Editing a nanobody against a DUF4189 domain-containing protein

The starting design is a 125-residue nanobody set against a DUF4189 domain-containing protein from Alphaproteobacteria, where it sits on a patch of loops and adjoining helix. Every structure and binding change described here comes from a computational model, not from an experiment. Residues are numbered sequentially along each chain, without an antibody numbering scheme.

Target sequence: MRLPHLPRRAVLASIAVITLAACQTAQSAGNPYKSALPALQKAGGGKTCTSCFLNKYAPATFNKAFAVSKDGAYGGRWGKDLSISAAKRAALDSCRKKPNYNPANPCVIFFENDKLVWKP

Starting nanobody: QVQLVETGGGLVQTGGSLRLSCKASGRTSGIFVMGWFRQAPGKERDFVAKIMWSSGSTTYADSVKGRFTISRDNASNMVYLLMNNLKPEDTAVYYCAANRRLPGGRILYGAKQYWGQGTQVTVSS

Predicted complex (target, then binder):
Amino acid sequence: MRLPHLPRRAVLASIAVITLAACQTAQSAGNPYKSALPALQKAGGGKTCTSCFLNKYAPATFNKAFAVSKDGAYGGRWGKDLSISAAKRAALDSCRKKPNYNPANPCVIFFENDKLVWKP
Amino acid sequence: QVQLVETGGGLVQTGGSLRLSCKASGRTSGIFVMGWFRQAPGKERDFVAKIMWSSGSTTYADSVKGRFTISRDNASNMVYLLMNNLKPEDTAVYYCAANRRLPGGRILYGAKQYWGQGTQVTVSS
């Protein structure tokens, strides 16, 4: 099974990327949640989604994941005893239960822990 | 920047014990949780245990409850994982993790996550 978390080398690279690659620019990097707001808007997040992301998701401890759809459906999962893979699955499930969820525009993972993983 | 350094890994027989240590250094004043994850080859990195820094409240994965104990020493910025009654399925690289509260504007904070390099634990049958 491929690790939905980074492989051993990529975990070191993820820490190093946060500190080295993101940190070649980001040794003075700001808040990764605030920095992700333009991407959240592009991914479909509206005001309620953005409020949840900033006020509930961002301050939560690991493990956590946040999902969004182009139609503004969103879901997050943070809690004890979860792997990142379980948190991602729960975030997608929560997103799919939103009344405005449209299967033609599926929920996708936006954030894993403190890392933006969504691509336009 | 926070640096986390794990020590105490090694080879042990089934039923044995090990104690892992993790020292946090650098900008530690905003750390509010520390914990342990583990990753066996070909598997996800799994949560093992965490301890809330201020309250001392602990949380364990079901697979380790009753066998593992997480503890902290606030003065030295250390977290420990005492692992008793080790089993072959506990074989993994163990990673220390921390969340540090980022300063935000007046309203917003975020949790920045940091990882150690990992320490190998191998439990022989």

The target's Phe62 lies among the binder's Val33 in CDR1, Phe37 in the framework, Lys50 in CDR2 and Asn99 in CDR3. Lys50 and Asn99 also hydrogen-bond to its backbone. Next door, target Thr61 touches binder Phe32 and hydrogen-bonds with Asn99. The rest of CDR3 spreads outward: Leu102 meets target Asn31, Leu108 rests on target Lys34 and Leu54, the Ala111 backbone bonds to target Tyr33 and Ala58, and Gln113 holds target Asp114. Each variant is compared with its parent, the best design up to that point.

The first variant combines Ala98Ser and Ile107Tyr in CDR3, and the predicted effect is stronger binding. Position 98 only grazes target Phe62, before and after. Ile107 brushes target Asn55, while the larger tyrosine also reaches Leu54, and binder Tyr109 settles onto target Pro59. A better-seated CDR3 may be the reason, but neither edit can be credited alone. Both are carried forward.

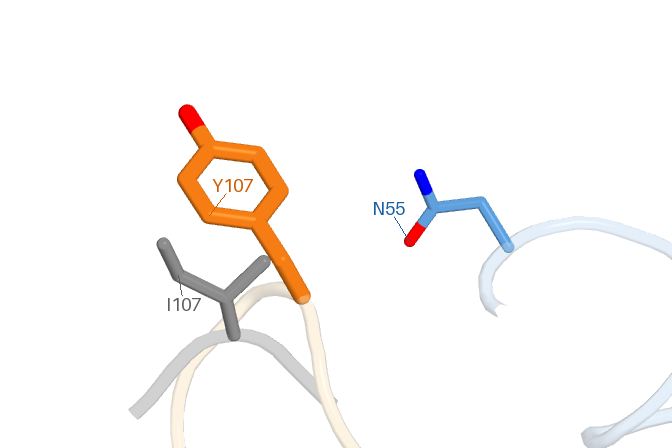
Ile107Tyr near target Asn55, with the old side chain gray, the new one orange and target residues blue, as in all the close-ups. Here and below, any dashes link polar atoms that lie close in one sampled model; the discussion ignores those that don't recur across predictions.

The binder bearing Phe32Met in CDR1 is predicted to engage the target more tightly than the parent does. Methionine lies against target Thr61 as the phenylalanine did, and binder Val33 now reaches that threonine too. Hydrogen bonds from binder Asn99 to Thr61 and from binder Glu44 to target Ser85 are lost. A flexible nonpolar chain may fit around the threonine better than a rigid ring, enough to outweigh those losses. Met32 stays.

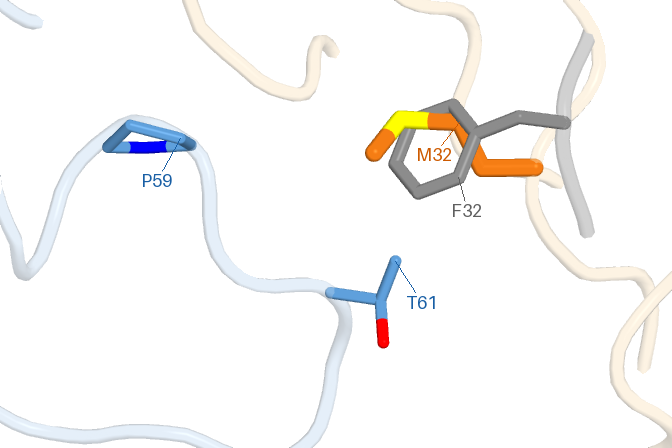
Phe32Met beside target Pro59 and Thr61.

With Met32Asn at the same position, computed binding falls far below the parent's. Asparagine makes no lasting contact with the target, and the pose shifts. Binder Gln113 picks up target Asn113, but Phe47 and the Asn99 hydrogen bond both come away from target Phe62, and Leu108 leaves target Lys34. Since phenylalanine and methionine both cover Thr61, asparagine is probably too short and polar for the job. The parent keeps its methionine.

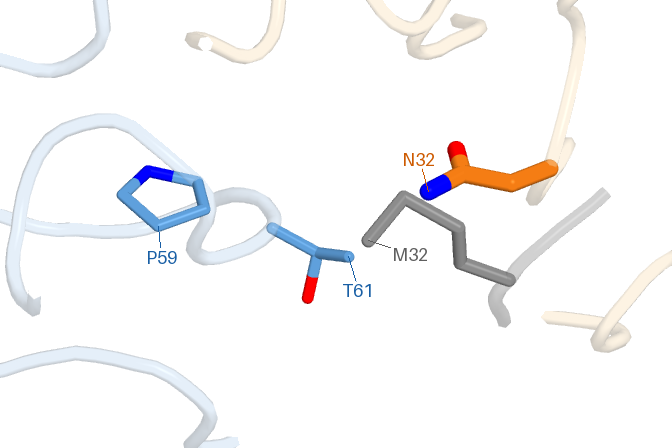
Met32Asn with target Pro59 and Thr61.

For Leu108Tyr in CDR3, the predicted outcome is essentially no change. Tyrosine rests on target Lys34 and Leu54 just as leucine does. This spot seems to have room for a ring but to offer nothing extra for it, and the edit is not kept.

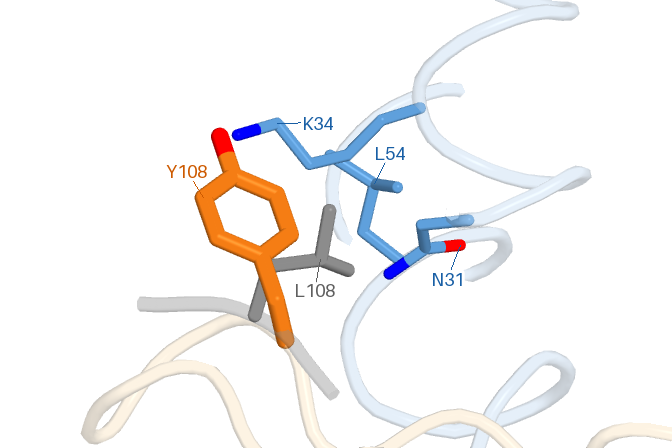
Leu108Tyr with target Asn31, Lys34 and Leu54.

The modeled complex suggests that Ser98Arg and Asn99Leu, made together in CDR3, greatly loosen binding. The variant has no reliable pose, so only the parent's contacts can guide us. There, Ser98 skims target Phe62, while Asn99 fits against Thr61 and Phe62 and hydrogen-bonds to the Phe62 backbone. A leucine side chain cannot make that bond, and arginine adds bulk and charge next to it. Either could be responsible, and both are dropped.

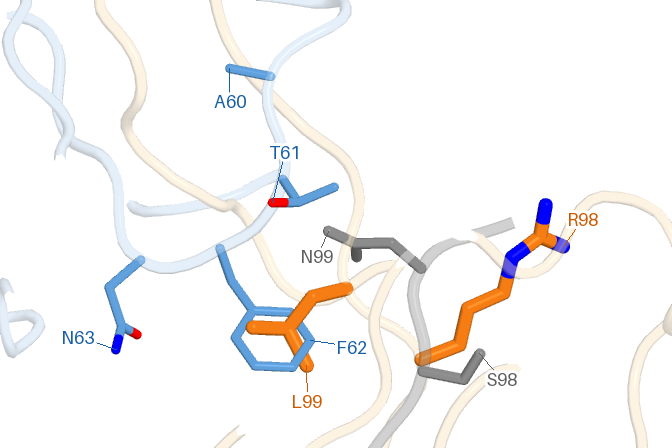
Ser98Arg and Asn99Leu, laid onto the parent's pose, with target Ala60, Thr61, Phe62 and Asn63.

Leu108His and Gly110Lys, also in CDR3, are together expected to make binding much weaker. Again the model cannot place the binder with confidence. In the parent, Leu108 covers target Lys34 and Leu54, and Gly110 passes close to target Tyr33, Ala58 and Pro59. Because position 108 accepts a tyrosine, I suspect the long, charged lysine in a space that held only glycine, though the pair does not prove it. Neither edit is retained.

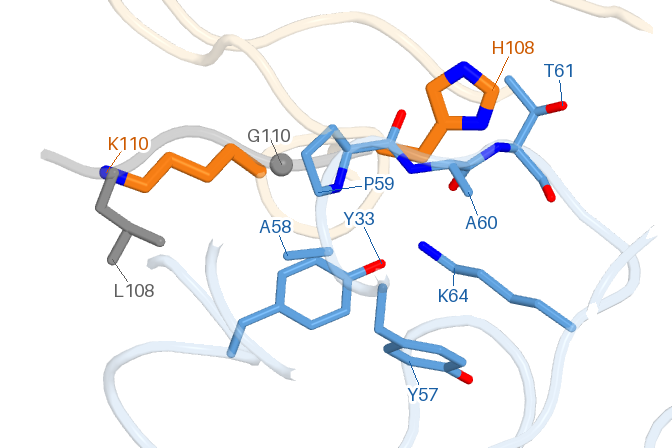
Leu108His and Gly110Lys, laid onto the parent's pose, with target Tyr33, Tyr57 to Thr61, and Lys64.

The binder carrying Thr59Lys in CDR2 is expected to hold the target about as tightly as the parent does. Lysine keeps the contact with target Asp81 but gives up the threonine's hydrogen bond to the target Lys80 backbone, and no salt bridge to Asp81 appears. Elsewhere, binder Lys112 gains contact with target Pro32 and a salt bridge to Asp114, while Tyr109 leaves target Pro59. The gains and losses may simply cancel, and Thr59 remains.

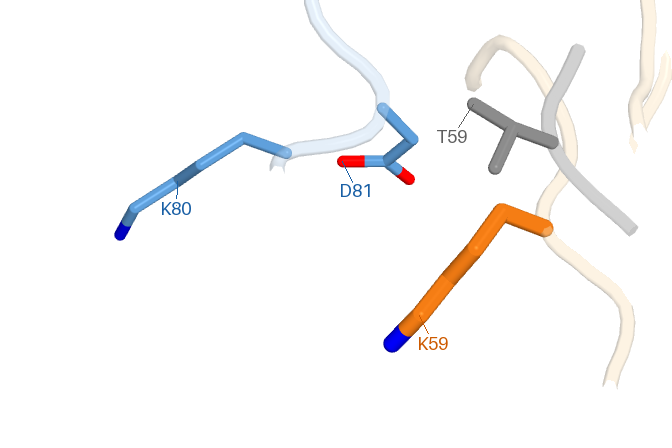
Thr59Lys beside target Lys80 and Asp81.

Ala111Phe in CDR3 sends predicted binding sharply down against the parent. The alanine works through its main chain, which hydrogen-bonds to target Tyr33 and to the backbone of Ala58. Such bonds need a close approach, and a phenyl ring probably prevents it, although the variant yields no trustworthy pose to check. Alanine is kept.

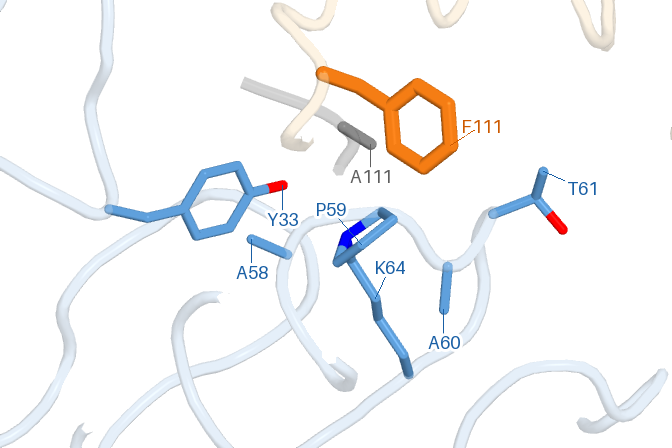
Ala111Phe with target Tyr33, Ala58 to Thr61, and Lys64.

The computed outcome of Gly35Asp in CDR1 is a large loss, with no settled pose. Gly35 makes only glancing contact with target Phe62, but its lack of a side chain may be what leaves room for the ring. Aspartate would put both bulk and a poorly solvated charge in that space. The edit is discarded.

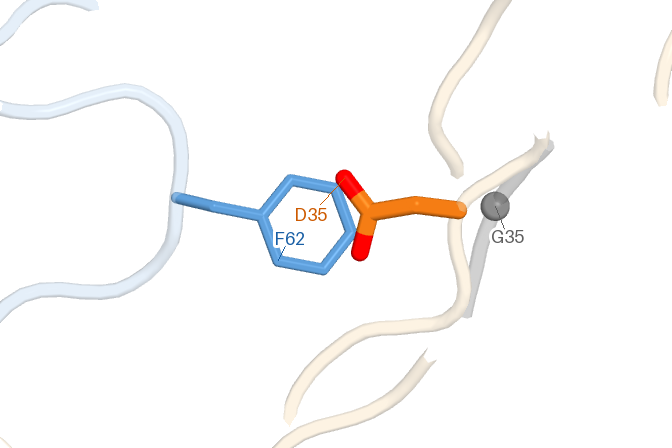
Gly35Asp, laid onto the parent's pose, beside target Phe62.

The model suggests that Val33Glu, also in CDR1, loosens binding severely. Valine presents a compact nonpolar surface to target Thr61 and Phe62, whereas the glutamate variant finds no convincing way to dock. Burying a carboxylate against an aromatic ring is costly, which is a plausible explanation. Val33 stays.

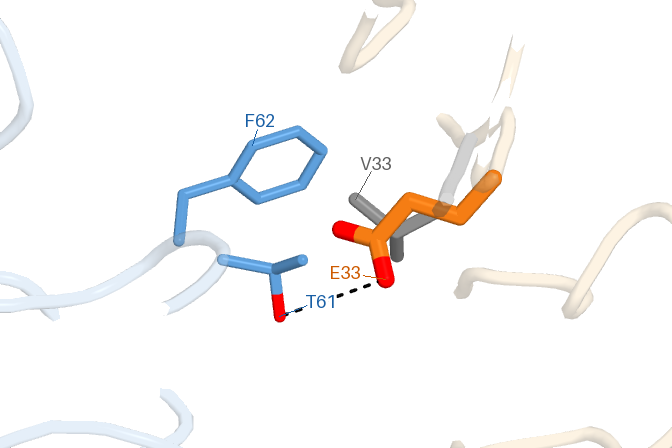
Val33Glu against target Thr61 and Phe62.

Tyr109Phe in CDR3 is predicted to leave binding neither stronger nor weaker. Tyrosine lies on target Pro59, while phenylalanine, lacking the hydroxyl, merely brushes target Asn31 and Ala58. Neither the hydroxyl nor that proline contact appears essential in this parent, and the tyrosine is left in place.

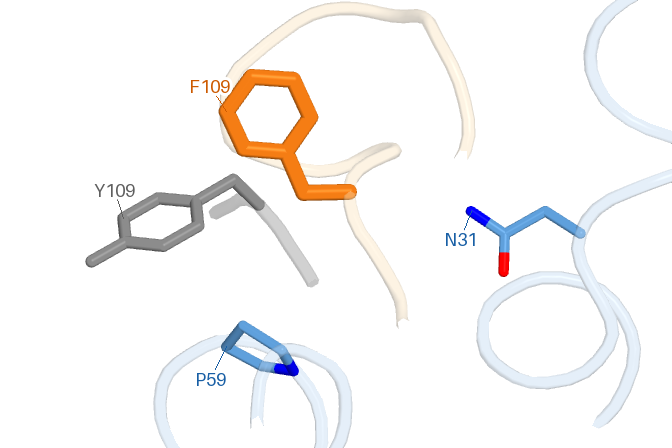
Tyr109Phe with target Asn31 and Pro59.

The binder bearing Leu108Lys in CDR3 is predicted to engage the target more tightly than the parent does. Where leucine rests on target Lys34 and Leu54, lysine lies along Asn55 and Pro59, and its own backbone hydrogen-bonds to Asn55. Binder Tyr107 takes over the packing on Leu54. No salt bridge is involved, so the benefit seems to come from a reseating of the loop that tyrosine at 108 does not produce. Lys108 joins the parent.

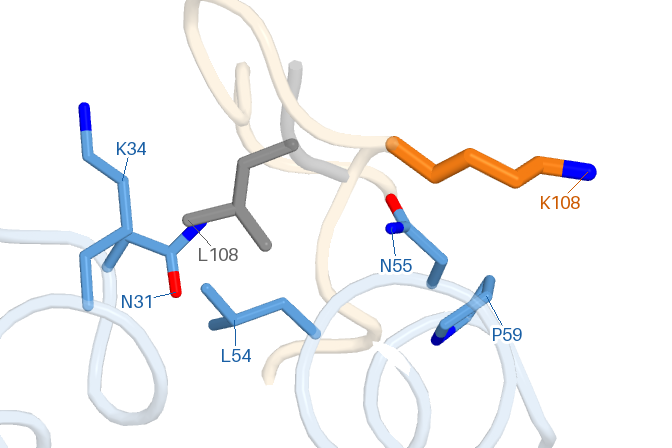
Leu108Lys among target Asn31, Lys34, Leu54, Asn55 and Pro59.

With Leu102Asp in CDR3, modeled binding drops far below the parent's. The leucine only grazes target Gly30, Asn31 and Pro32, and aspartate has no persistent contact at all. Yet the pose moves, and binder Lys108 loses its hold on target Asn55 and Pro59. Such light direct contacts hardly explain so large an effect, so perhaps the leucine helps shape CDR3 itself. It is retained.

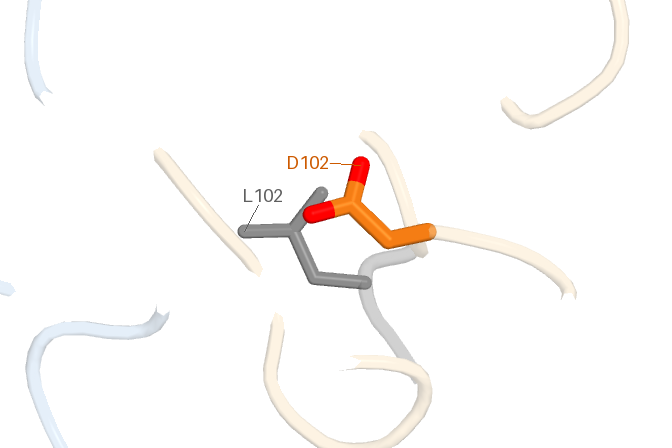
Leu102Asp, with the parent laid onto the variant's pose and no target residue near enough to draw.

For Met52Tyr in CDR2 together with Gly110Ala in CDR3, the expected outcome is no real change. Either residue at 52 just skims target Thr61. Gly110 lightly touches target Asn31, Tyr33 and Ala58, and alanine turns this into firmer contact with Tyr33. A methyl group appears to fit here, but the pair brings no net benefit and is not carried forward.

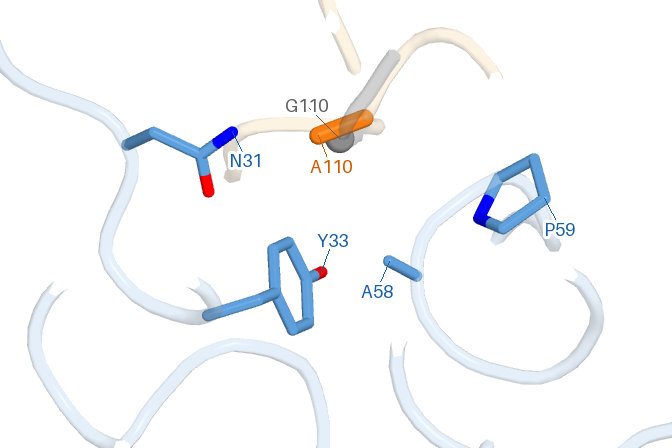
Gly110Ala with target Asn31, Tyr33, Ala58 and Pro59.

The modeled complex indicates that Asn99Gln in CDR3 loosens binding greatly. Glutamine still sits against target Thr61 and Phe62 and still hydrogen-bonds to the Phe62 backbone, so the contacts do not account for the result. The extra methylene may strain a closely fitted site. Asn99 stays.

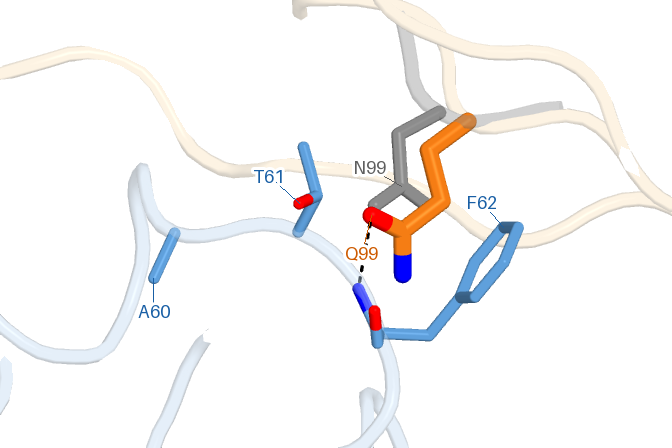
Asn99Gln beside target Ala60, Thr61 and Phe62.

The predicted effect of Lys112Thr in CDR3 is much weaker binding. In this parent, Lys112 lies against target Pro32 and forms a salt bridge with Asp114. Threonine, short and uncharged, keeps neither. Binder Phe47 also moves from target Phe62 to Ser83, and Lys108 lets go of target Asn55, which suggests that the lysine at 112 steadies the wider interface. The edit is dropped.

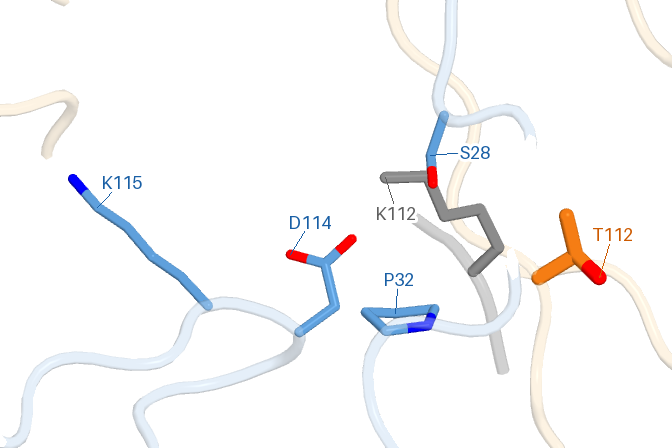
Lys112Thr with target Ser28, Pro32, Asp114 and Lys115.

The best design overall is therefore the Leu108Lys variant, which also carries Phe32Met, Ala98Ser and Ile107Tyr. Its predicted binding is far better than that of the starting design, and its interface is modeled with confidence.

Final nanobody: QVQLVETGGGLVQTGGSLRLSCKASGRTSGIMVMGWFRQAPGKERDFVAKIMWSSGSTTYADSVKGRFTISRDNASNMVYLLMNNLKPEDTAVYYCASNRRLPGGRYKYGAKQYWGQGTQVTVSS

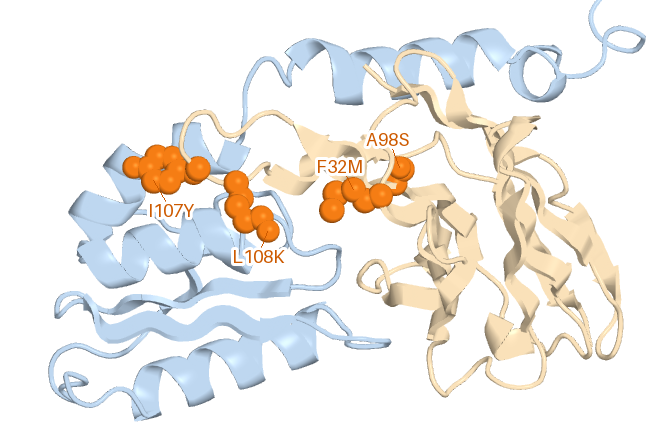
The whole final complex, with the target pale blue, the binder pale orange and the side chains that differ from the start as orange spheres.

Against this target, the predictions favor a snug, largely nonpolar pocket for Phe62, built from binder Val33, Phe37, Phe47 and Ala97, with Gly35 leaving space and Lys50 and Asn99 bonding to the target backbone. Asparagine is preferred at 99 even over glutamine, and binder position 32 needs a sizeable nonpolar side chain on target Thr61, with methionine the best of those tried.

Along CDR3, they favor Tyr107 on target Leu54, Lys108 along target Asn55 and Pro59, and small residues at 110 and 111 that let the main chain approach target Tyr33 and Ala58. Lys112 supplies the reach and positive charge for target Asp114, with binder Gln113 alongside. Binder positions 52, 59 and 109 tolerate the substitutions tried, without predicted gain. The things to avoid are acidic residues at binder positions 33, 35 and 102, a short polar residue at 32 or 112, and bulk at 111 and probably 110.